# Substitutions in a minibinder against Lactobacillus YxjI

The target, YxjI from Lactobacillus (possibly one domain of it): MKLILLIEEGKNYGQIPIVDENGKTYFFLQGKLHNINHTLFLKDYHNHELGRLYLDQRNLINKYVIDLVDGNLGQVHQLSHLEFPMLLRPNNYLITGSTKKGSYHFRSAFKEIAECQTMITKKGQAIVCDIININDIPYVLLITGLFSQWNTTMIKLPDLQLNKGQLTTDY

The starting binder, 64 residues long: NSNEEEDDKLIIELFMIADELLKKGIITEKELSDVFQKIFAEKGKFDFEEMIKTFKKILEKAEQ

Predicted structure:
């Protein structure tokens, strides 16, 4: 399933809309992680909370907690002065990537879980997430929300094109 | 649950050694990610003990 975080549009409205390739909104991501002490909320299109991501521990190692309303928990570990690698447990996903390139990968030992790519749209920066399993959507979207809070310096970003013209590409 | 606290200890040890290797310039951020990916792919899981062992060998070799 391909989901698109409209990062720049989110700056204008206090929520990041998460849309499909046709521009239909499925989720919202809300909250500020500018100060890593804030909480990110994932909400459905009815504005009901599906889960949250927050920093639980900050020292040499950052530990983020993902707390889903269905009772599932996740823990993300990284070195506090780096971005990658990140370890997601108990899912056993390794998360790697580059903020300079805006490319991110979620992998289990045997398969790709998700691929995320930062792109430029007519309305500004977006992140395109290609998520293989529906059950992984909350984890991928919340962690990608974390990526969106990091300062990204890019020489060139690929453009995004939508079928219905909600987002257009200028390459 | 029963091994979660033990895993937390191993994660701390793992990242302490990794941080030392980075500060000494022995490895890069990319090399750190590559070692994690390699062991993860070989073992099919997070084998923190094997990762710690690998990083300790790298440190020992660099200090000879």
């Amino acid at each position: 399933m391909k989901l698109i975080l409209l990062i720049e549009e989110g700056k204008n409205y206090g929520q990041i809309p998460i849309v499909d390739e046709n521009g239909k909104t499925y989720f919202f991501l809300q909250g500020k992680l500018h100060n890593i002490n804030h909480t990110l909320f994932l909400k459905d299109y009815h504005n009901h909370e599906l889960g949250r991501l927050y920093l639980d521990q900050r020292n040499l190692i950052n530990k983020y907690v993902i707390d889903l309303v269905d009772g599932n928990l996740g823990q993300v570990h990284q070195l506090s002065h780096l971005e990658f690698p990140m370890l997601l447990r108990p899912n056993n996903y390794l998360i790697t990537g580059s903020t300079k390139k805006g490319s991110y990968h979620f992998r289990s030992a045997f398969k790709e879980i998700a691929e995320c790519q930062t792109m430029i749209t007519k309305k500004g920066q977006a992140i395109v997430c290609d998520i293989i399993n529906i059950n992984d959507i909350p984890y991928v979207l919340l962690i990608t929300g974390l990526f969106s809070q990091w300062n990204t310096t890019m020489i060139k970003l690929p453009d995004l094109q939508l079928n219905k013209g909600q987002l257009t590409t200028d390459y | 649950n029963s091994n979660e606290e033990e895993d937390d200890k191993l994660i701390i040890e793992l990242f302490m050694i990794a941080d030392e290797l980075l500060k000494k310039g022995i490895i890069t951020e990319k090399e750190l990610s590559d070692v994690f990916q390699k062991i993860f792919a070989e073992k099919g899981k997070f084998d923190f003990e094997e990762m710690i062992k690998t990083f300790k060998k790298i440190l020992e070799k660099a200090e000879q």

The site combines target strands, bearing Ile61, His77, Leu79, Leu87, Arg89 and Leu94, with loops bearing Leu60, His81, Leu82, Pro85 and Ala109. The binder meets it mainly through helices 1 and 2 and the loop before helix 3. Residues named here with numbers below 60 belong to the binder, and the rest to the target.

All structures and binding changes described are computed predictions, not measurements. Each trial modifies the reference, the best design so far, beginning with the starting binder.

## Trial 1: p.Ala18Val/p.Glu29Ile

Problem: Is the binder predicted to be worse than the reference after p.Ala18Val/p.Glu29Ile?

Solution: Yes, it is predicted to bind worse. Ala18 in helix 1 has no stable contact with the target, while Glu29 in helix 2 rests against target Leu82. The variant cannot be placed reliably, so its contacts offer no explanation. Both new side chains are β-branched, which may strain the helices. Neither is kept.

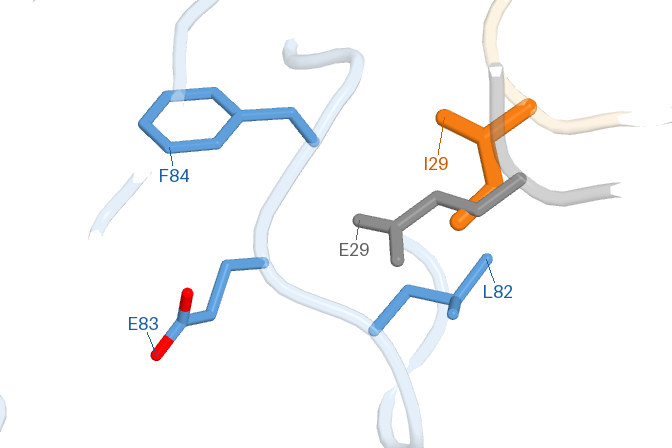
The p.Glu29Ile substitution beside target Leu82, Glu83 and Phe84, with the old side chain gray, the new one orange and target residues blue. Each close-up shows one of several predicted models, with close polar atoms joined by dashes; the text counts only contacts that most of the models share.

## Trial 2: p.Leu22Ile

Problem: Does p.Leu22Ile favour predicted binding or disfavour it?

Solution: It favours it, and this variant becomes the reference. Leu22 in helix 1 only grazes target Leu79, His81 and Leu82, whereas isoleucine settles against Leu82. Binder Glu29 also gains hydrogen bonds to the backbone of target Glu83 and Phe84, and Ser33 meets target Pro85. The differently branched side chain may seat this target loop more snugly.

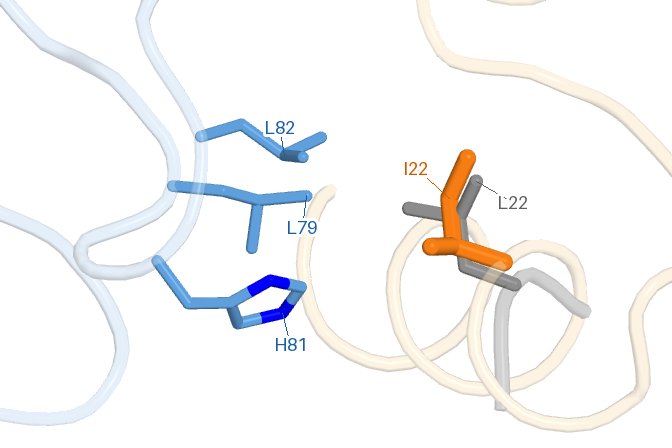
The p.Leu22Ile substitution with target Leu79, His81 and Leu82.

## Trial 3: p.Asp19Thr

Problem: Is p.Asp19Thr affinity-enhancing, affinity-reducing or affinity-neutral in the model?

Solution: It is predicted to be strongly affinity-reducing, so Asp19 stays. This helix 1 aspartate lies against target Leu60 and hydrogen-bonds to His81. Threonine touches both but makes no such bond, and binder Ser33 leaves target Pro85. The position probably needs a polar group that reaches the histidine.

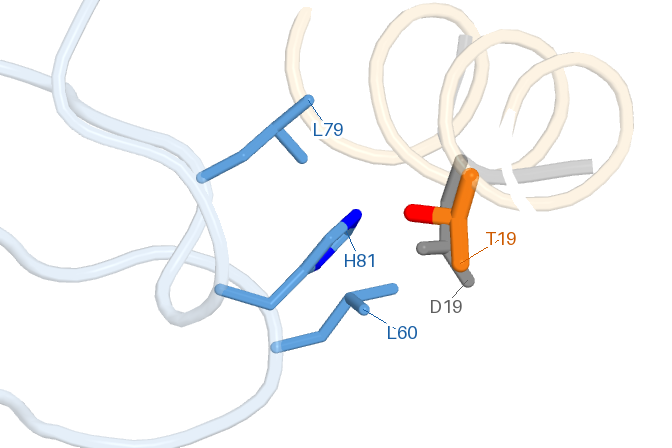
The p.Asp19Thr substitution with target Leu60, Leu79 and His81.

## Trial 4: p.Leu32Asn/p.Ala41Trp

Problem: Is the p.Leu32Asn/p.Ala41Trp variant expected to bind more tightly than the reference?

Solution: No; predicted binding is far weaker, and the pair is dropped. In helix 2, Leu32 sits against target Pro85, but asparagine only brushes Phe84 and Pro85. Trp41 makes fuller contact with target Ala109 than alanine does. Meanwhile, Glu29 loses its bonds to the target backbone and Ser33 its contact with Pro85. A polar residue facing a nonpolar patch is a plausible cause, though the bulky tryptophan may contribute.

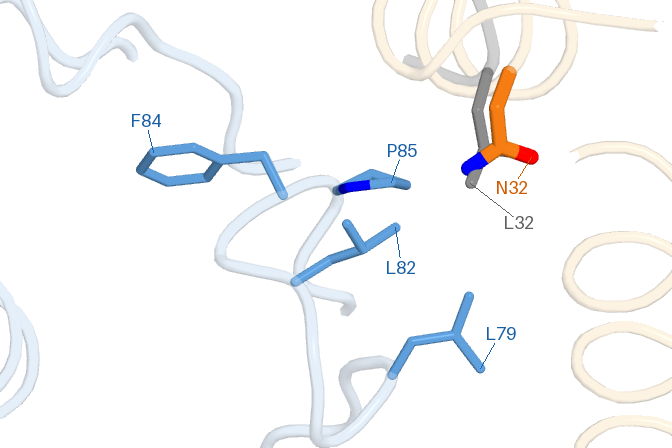
The p.Leu32Asn substitution with target Leu79, Leu82, Phe84 and Pro85.

## Trial 5: p.Asp8Gln/p.Gly44Tyr

Problem: Does p.Asp8Gln/p.Gly44Tyr compromise modelled binding?

Solution: Yes, severely, and the reference stands. In this reference, Asp8 of helix 1 lightly touches target His77 and Arg89; glutamine retains only the His77 contact. Loop residue Gly44 skims target Ala109 and Phe110, while tyrosine leans on Phe110. These contacts hardly explain so large a drop. Removing a negative charge near arginine, or a flexible glycine from a loop, could each be costly.

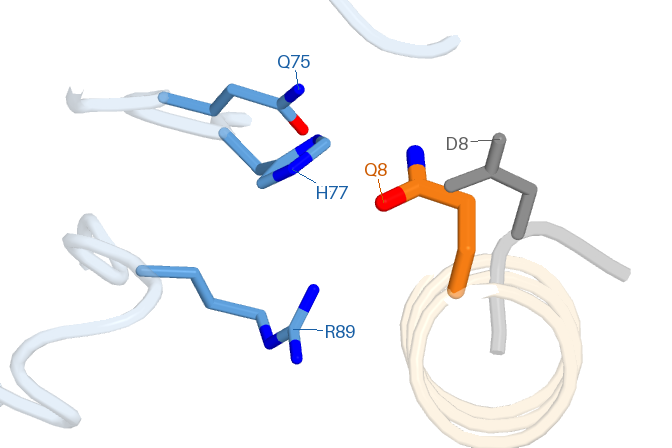
The p.Asp8Gln substitution with target Gln75, His77 and Arg89.

## Trial 6: p.Asp19Asn/p.Gln37Trp

Problem: In the model, does the p.Asp19Asn/p.Gln37Trp variant bind more tightly than the reference does?

Solution: Yes, predicted binding is tighter, and both substitutions are carried forward. Asn19 preserves the Leu60 contact and His81 hydrogen bond and adds target Leu79. In helix 2, Trp37 keeps glutamine's contact with target Leu94 and reaches Arg107. A neutral amide may suit the leucines better than a charge, and an indole can lie along arginine, but neither substitution is tested alone.

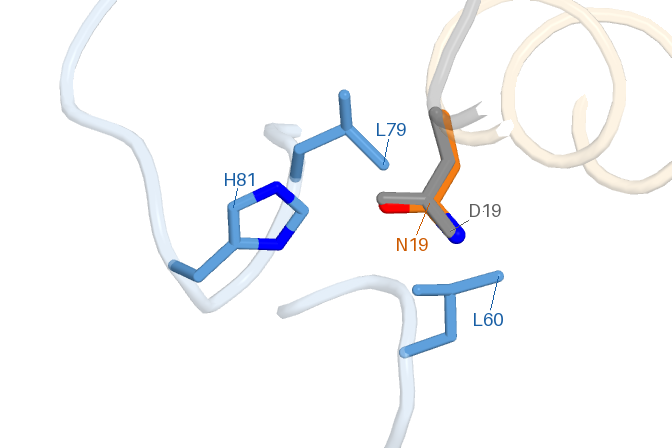
The p.Asp19Asn substitution with target Leu60, Leu79 and His81.

## Trial 7: p.Asp7Glu

Problem: Is the binder predicted to be worse than the reference after p.Asp7Glu?

Solution: No, it is predicted to bind about the same, and Asp7 stays. Either acid forms a salt bridge from helix 1 to target Arg89. The longer glutamate also lies against the arginine, apparently to little benefit.

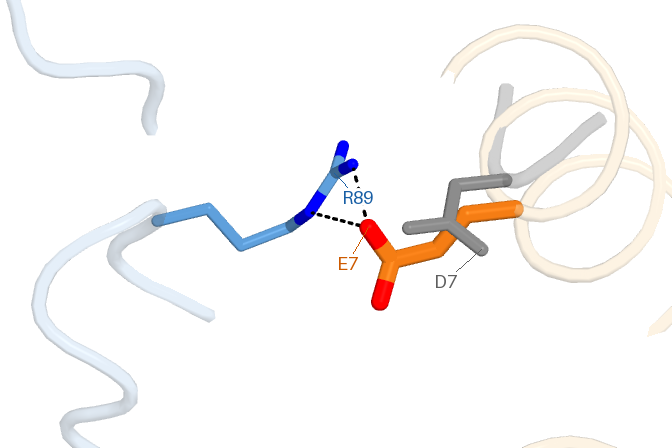
The p.Asp7Glu substitution with target Arg89.

## Trial 8: p.Ile22Ser/p.Glu29Asp

Problem: Does p.Ile22Ser/p.Glu29Asp favour computed binding or disfavour it?

Solution: It strongly disfavours it, and neither substitution is kept. In the reference, both residues contact target Leu82, and Glu29 also touches Phe84 and bonds to the backbone of Glu83 and Phe84. The variant has no dependable bound arrangement. Serine offers less nonpolar surface and aspartate less reach, so either might loosen the hold on this loop.

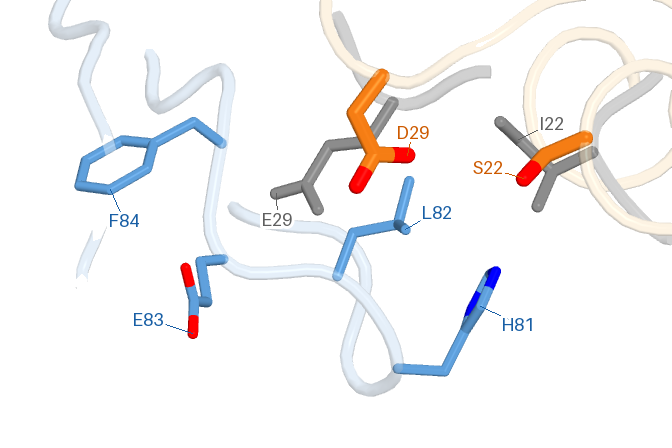
The p.Ile22Ser/p.Glu29Asp substitutions with target His81, Leu82, Glu83 and Phe84.

## Trial 9: p.Gly44Ala/p.Phe46Val

Problem: Does the model class p.Gly44Ala/p.Phe46Val as affinity-enhancing, affinity-reducing or affinity-neutral?

Solution: It predicts a large reduction, so the reference is unchanged. In the binder's loop, Gly44 sits at the fringe of target Ala109 and Phe110, while Phe46 nestles among Leu87, Arg89, Asn92, Tyr93 and Leu94. The variant's placement is uncertain. Valine is probably too small to replace the ring, although losing glycine may also matter.

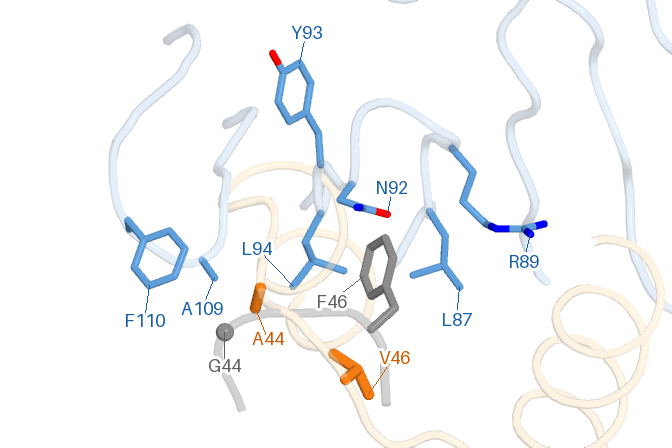
The p.Gly44Ala/p.Phe46Val variant overlaid on the reference pose, with target Leu87, Arg89, Asn92, Tyr93, Leu94, Ala109 and Phe110.

## Trial 10: p.Asp7Glu/p.Glu29Lys

Problem: Is the p.Asp7Glu/p.Glu29Lys variant expected to bind more tightly than the reference?

Solution: No; predicted binding is much weaker, and the variant is set aside. Glu7 again keeps the salt bridge to target Arg89 and is neutral alone, which points to Lys29. Lysine retains target Leu82 but loses the Phe84 contact and both backbone hydrogen bonds, while Ser33 parts from Pro85. A positive charge might look attractive near target Glu83, yet lysine cannot accept hydrogen bonds and seems to fit this loop poorly.

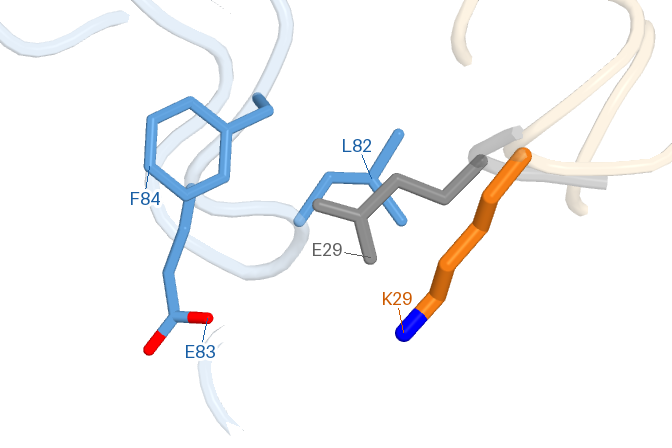
The p.Glu29Lys substitution with target Leu82, Glu83 and Phe84.

## Trial 11: p.Trp37Glu/p.Phe46Leu

Problem: Does p.Trp37Glu/p.Phe46Leu compromise predicted binding?

Solution: Yes, greatly, so both aromatic residues stay. Glu37 keeps target Leu94 but trades Arg107 for a contact and hydrogen bond with Thr96. Leu46 holds target Leu87 and Asn92 while giving up Arg89, Tyr93 and Leu94. In helix 1, Phe15 loses target His77 and Leu87, and Asn19 loses Leu60; both gain Ser80, and Asn19 bonds to the His81 backbone. The new polar contacts apparently cannot make up for the lost aromatic packing.

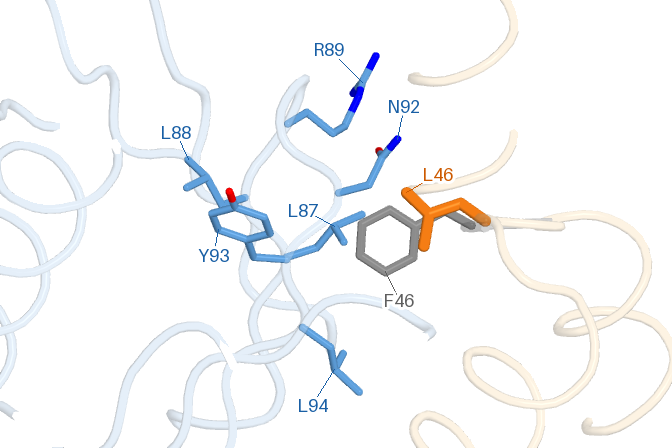
The p.Phe46Leu substitution with target Leu87, Arg89, Asn92, Tyr93 and Leu94.

## Trial 12: p.Phe15Gln

Problem: In the model, does the p.Phe15Gln variant bind more tightly than the reference does?

Solution: No, it is predicted to bind less tightly, and Phe15 stays. From helix 1, this ring spans target Ile61, His77, Gln78, Leu79 and Leu87. Glutamine keeps Ile61 and Leu79 and hydrogen-bonds to the Gln78 backbone. Nearby, Ile12 loses target Ile61, Asn19 exchanges Leu60 and Leu79 for Ser80 and the His81 backbone, and Phe36 gains Leu79. This largely nonpolar patch seems to prefer a broad ring.

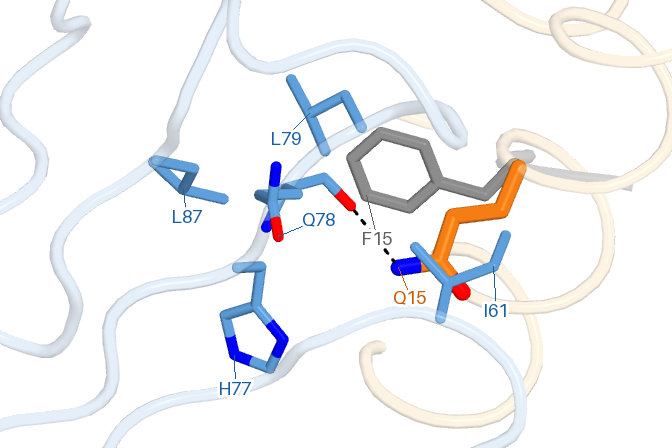
The p.Phe15Gln substitution with target Ile61, His77, Gln78, Leu79 and Leu87.

## Trial 13: p.Ile12Trp/p.Phe46Ser

Problem: Is the binder predicted to be worse than the reference after p.Ile12Trp/p.Phe46Ser?

Solution: Yes, far worse, and the pair is dropped. Ile12 of helix 1 contacts target Ile61 in the reference, and Phe46 covers the strands around Leu87 and Leu94. No trustworthy complex emerges for the variant. Serine would probably leave that surface bare, while tryptophan might crowd Ile61; their effects cannot be separated.

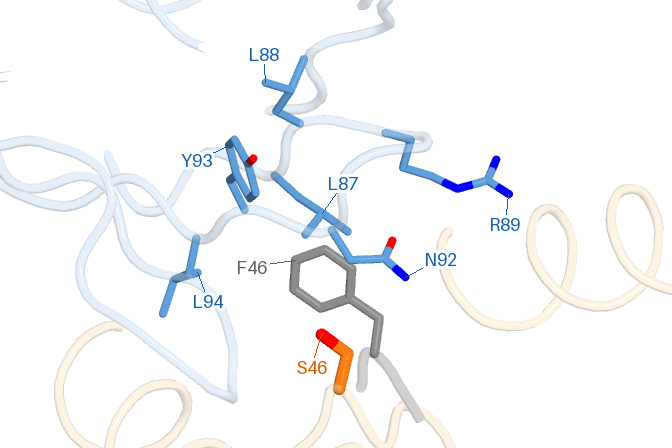
The p.Phe46Ser substitution with target Leu87, Arg89, Asn92, Tyr93 and Leu94.

## Trial 14: p.Ile11Leu/p.Ile12Ala

Problem: Does p.Ile11Leu/p.Ile12Ala favour modelled binding or disfavour it?

Solution: Neither, it seems, and the reference remains. In helix 1, Ile11 contacts target His77 and Arg89, whereas leucine keeps only His77. Ala12 scarcely reaches Ile61, the target partner of Ile12. The Asp7 salt bridge and the contact between Phe15 and target Leu87 also disappear, suggesting that this part of the interface has some slack.

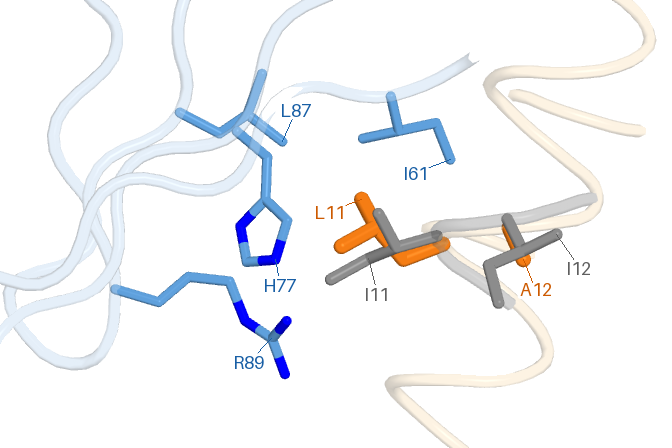
The p.Ile11Leu/p.Ile12Ala substitutions with target Ile61, His77, Leu87 and Arg89.

## Trial 15: p.Ile22Leu/p.Phe40Leu

Problem: Is p.Ile22Leu/p.Phe40Leu affinity-enhancing, affinity-reducing or affinity-neutral in the model?

Solution: It is predicted to be affinity-enhancing and becomes the reference. In helix 2, Leu40 keeps phenylalanine's contacts with target Asn92, Ser108 and Ala109 but not Leu94, and the Phe46 backbone gains a hydrogen bond to Asn92. Leu22 gives up close packing with target Leu82, only grazing it and Leu79. Glu29 loses its bonds to the target backbone, and Asp8 a salt bridge to Arg89. Since trial 2 prefers Ile22, Leu40 is the likelier benefit, perhaps letting the binder's loop settle closer, but it is not tested alone.

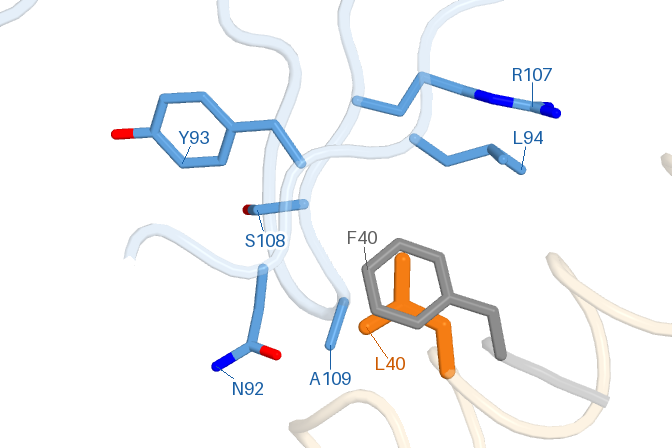
The p.Phe40Leu substitution with target Asn92, Leu94, Ser108 and Ala109.

## Trial 16: p.Ile11Phe/p.Asn19Arg

Problem: Is the p.Ile11Phe/p.Asn19Arg variant expected to bind more tightly than the reference?

Solution: No; computed binding is far weaker, and neither substitution is kept. Ile11 lies against target His77 and Arg89, while Asn19 touches Leu60 and Leu79 and bonds to His81. The variant cannot be positioned with confidence. Either larger side chain might crowd helix 1 away from the target, and arginine is unlikely to reproduce the short amide's bond.

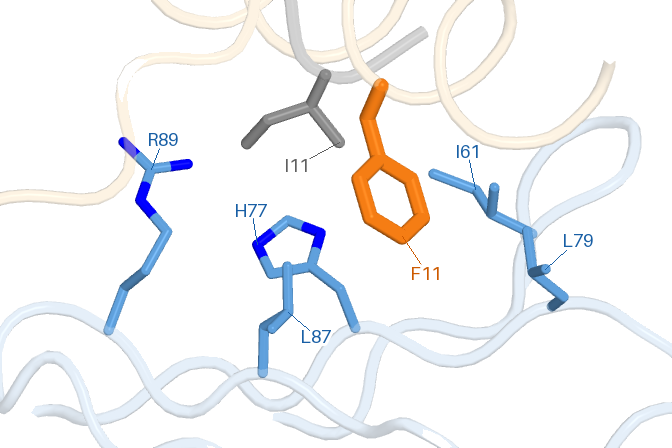
The p.Ile11Phe substitution with target Ile61, His77, Leu79, Leu87 and Arg89.

## Trial 17: p.Phe46Ile

Problem: Does p.Phe46Ile compromise predicted binding?

Solution: Yes, severely, so Phe46 stays. Isoleucine retains target Leu87 and Asn92 but loses Arg89, Tyr93 and the backbone hydrogen bond to Asn92. The whole binder shifts: Glu4 and Asp8 form salt bridges with target Lys63, Ile11 swaps Arg89 for Ile61, Asn19 loses its His81 bond, and Glu29 leaves Leu82. This single substitution suggests that hydrophobicity is not enough here, and that the flat ring helps position the entire interface.

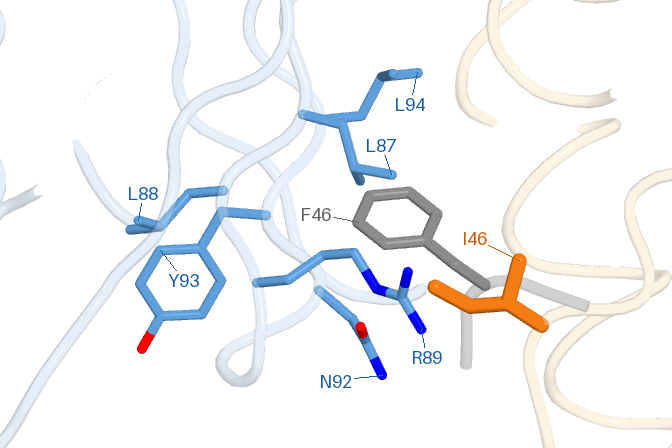
The p.Phe46Ile substitution with target Leu87, Arg89, Asn92, Tyr93 and Leu94.

## The final design: p.Asp19Asn/p.Gln37Trp/p.Phe40Leu

The best design overall comes from trial 15: NSNEEEDDKLIIELFMIANELLKKGIITEKELSDVFWKILAEKGKFDFEEMIKTFKKILEKAEQ

It is predicted to bind far better than the starting binder, with a confidently modelled interface. Position 22 is back to its original leucine.

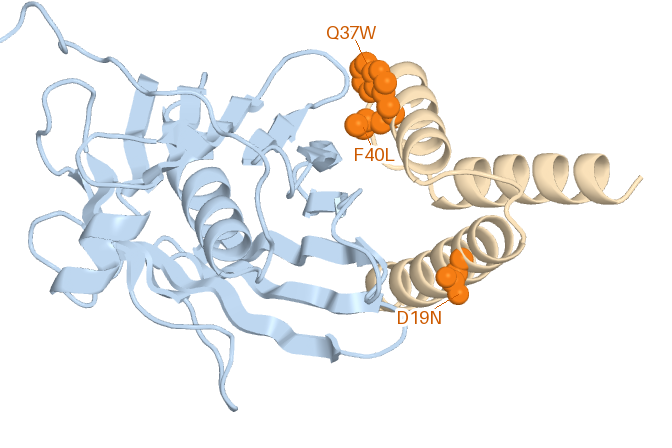
The final complex, with the target pale blue, the binder pale orange and the side chains of p.Asp19Asn/p.Gln37Trp/p.Phe40Leu as orange spheres.

## What does YxjI want from a binder?

The predictions favour aromatic side chains over the target's strands, above all Phe46 near Leu87, Arg89 and Tyr93, and also Phe15 near Ile61 and Leu79. Phe36, never varied, covers target Pro85, Leu87 and Leu94. Tryptophan at 37 and leucine at 32 and 40 are also favoured, though only on evidence from paired substitutions.

Toward the target's loops, the predictions prefer asparagine or aspartate at 19 to bond with His81, and glutamate at 29 with leucine or isoleucine at 22 beside Leu82. Position 7 accepts either acid opposite target Arg89, and positions 11 and 12 tolerate modest aliphatic changes.

They argue against smaller residues at 46, glutamine at 15, threonine at 19 and lysine at 29. Replacing Gly44 or adding bulk at 11, 12 or 19 also looks risky, although those changes never appear alone. An added hydrogen bond does not appear to repay the loss of a well-seated ring at 15 or 46.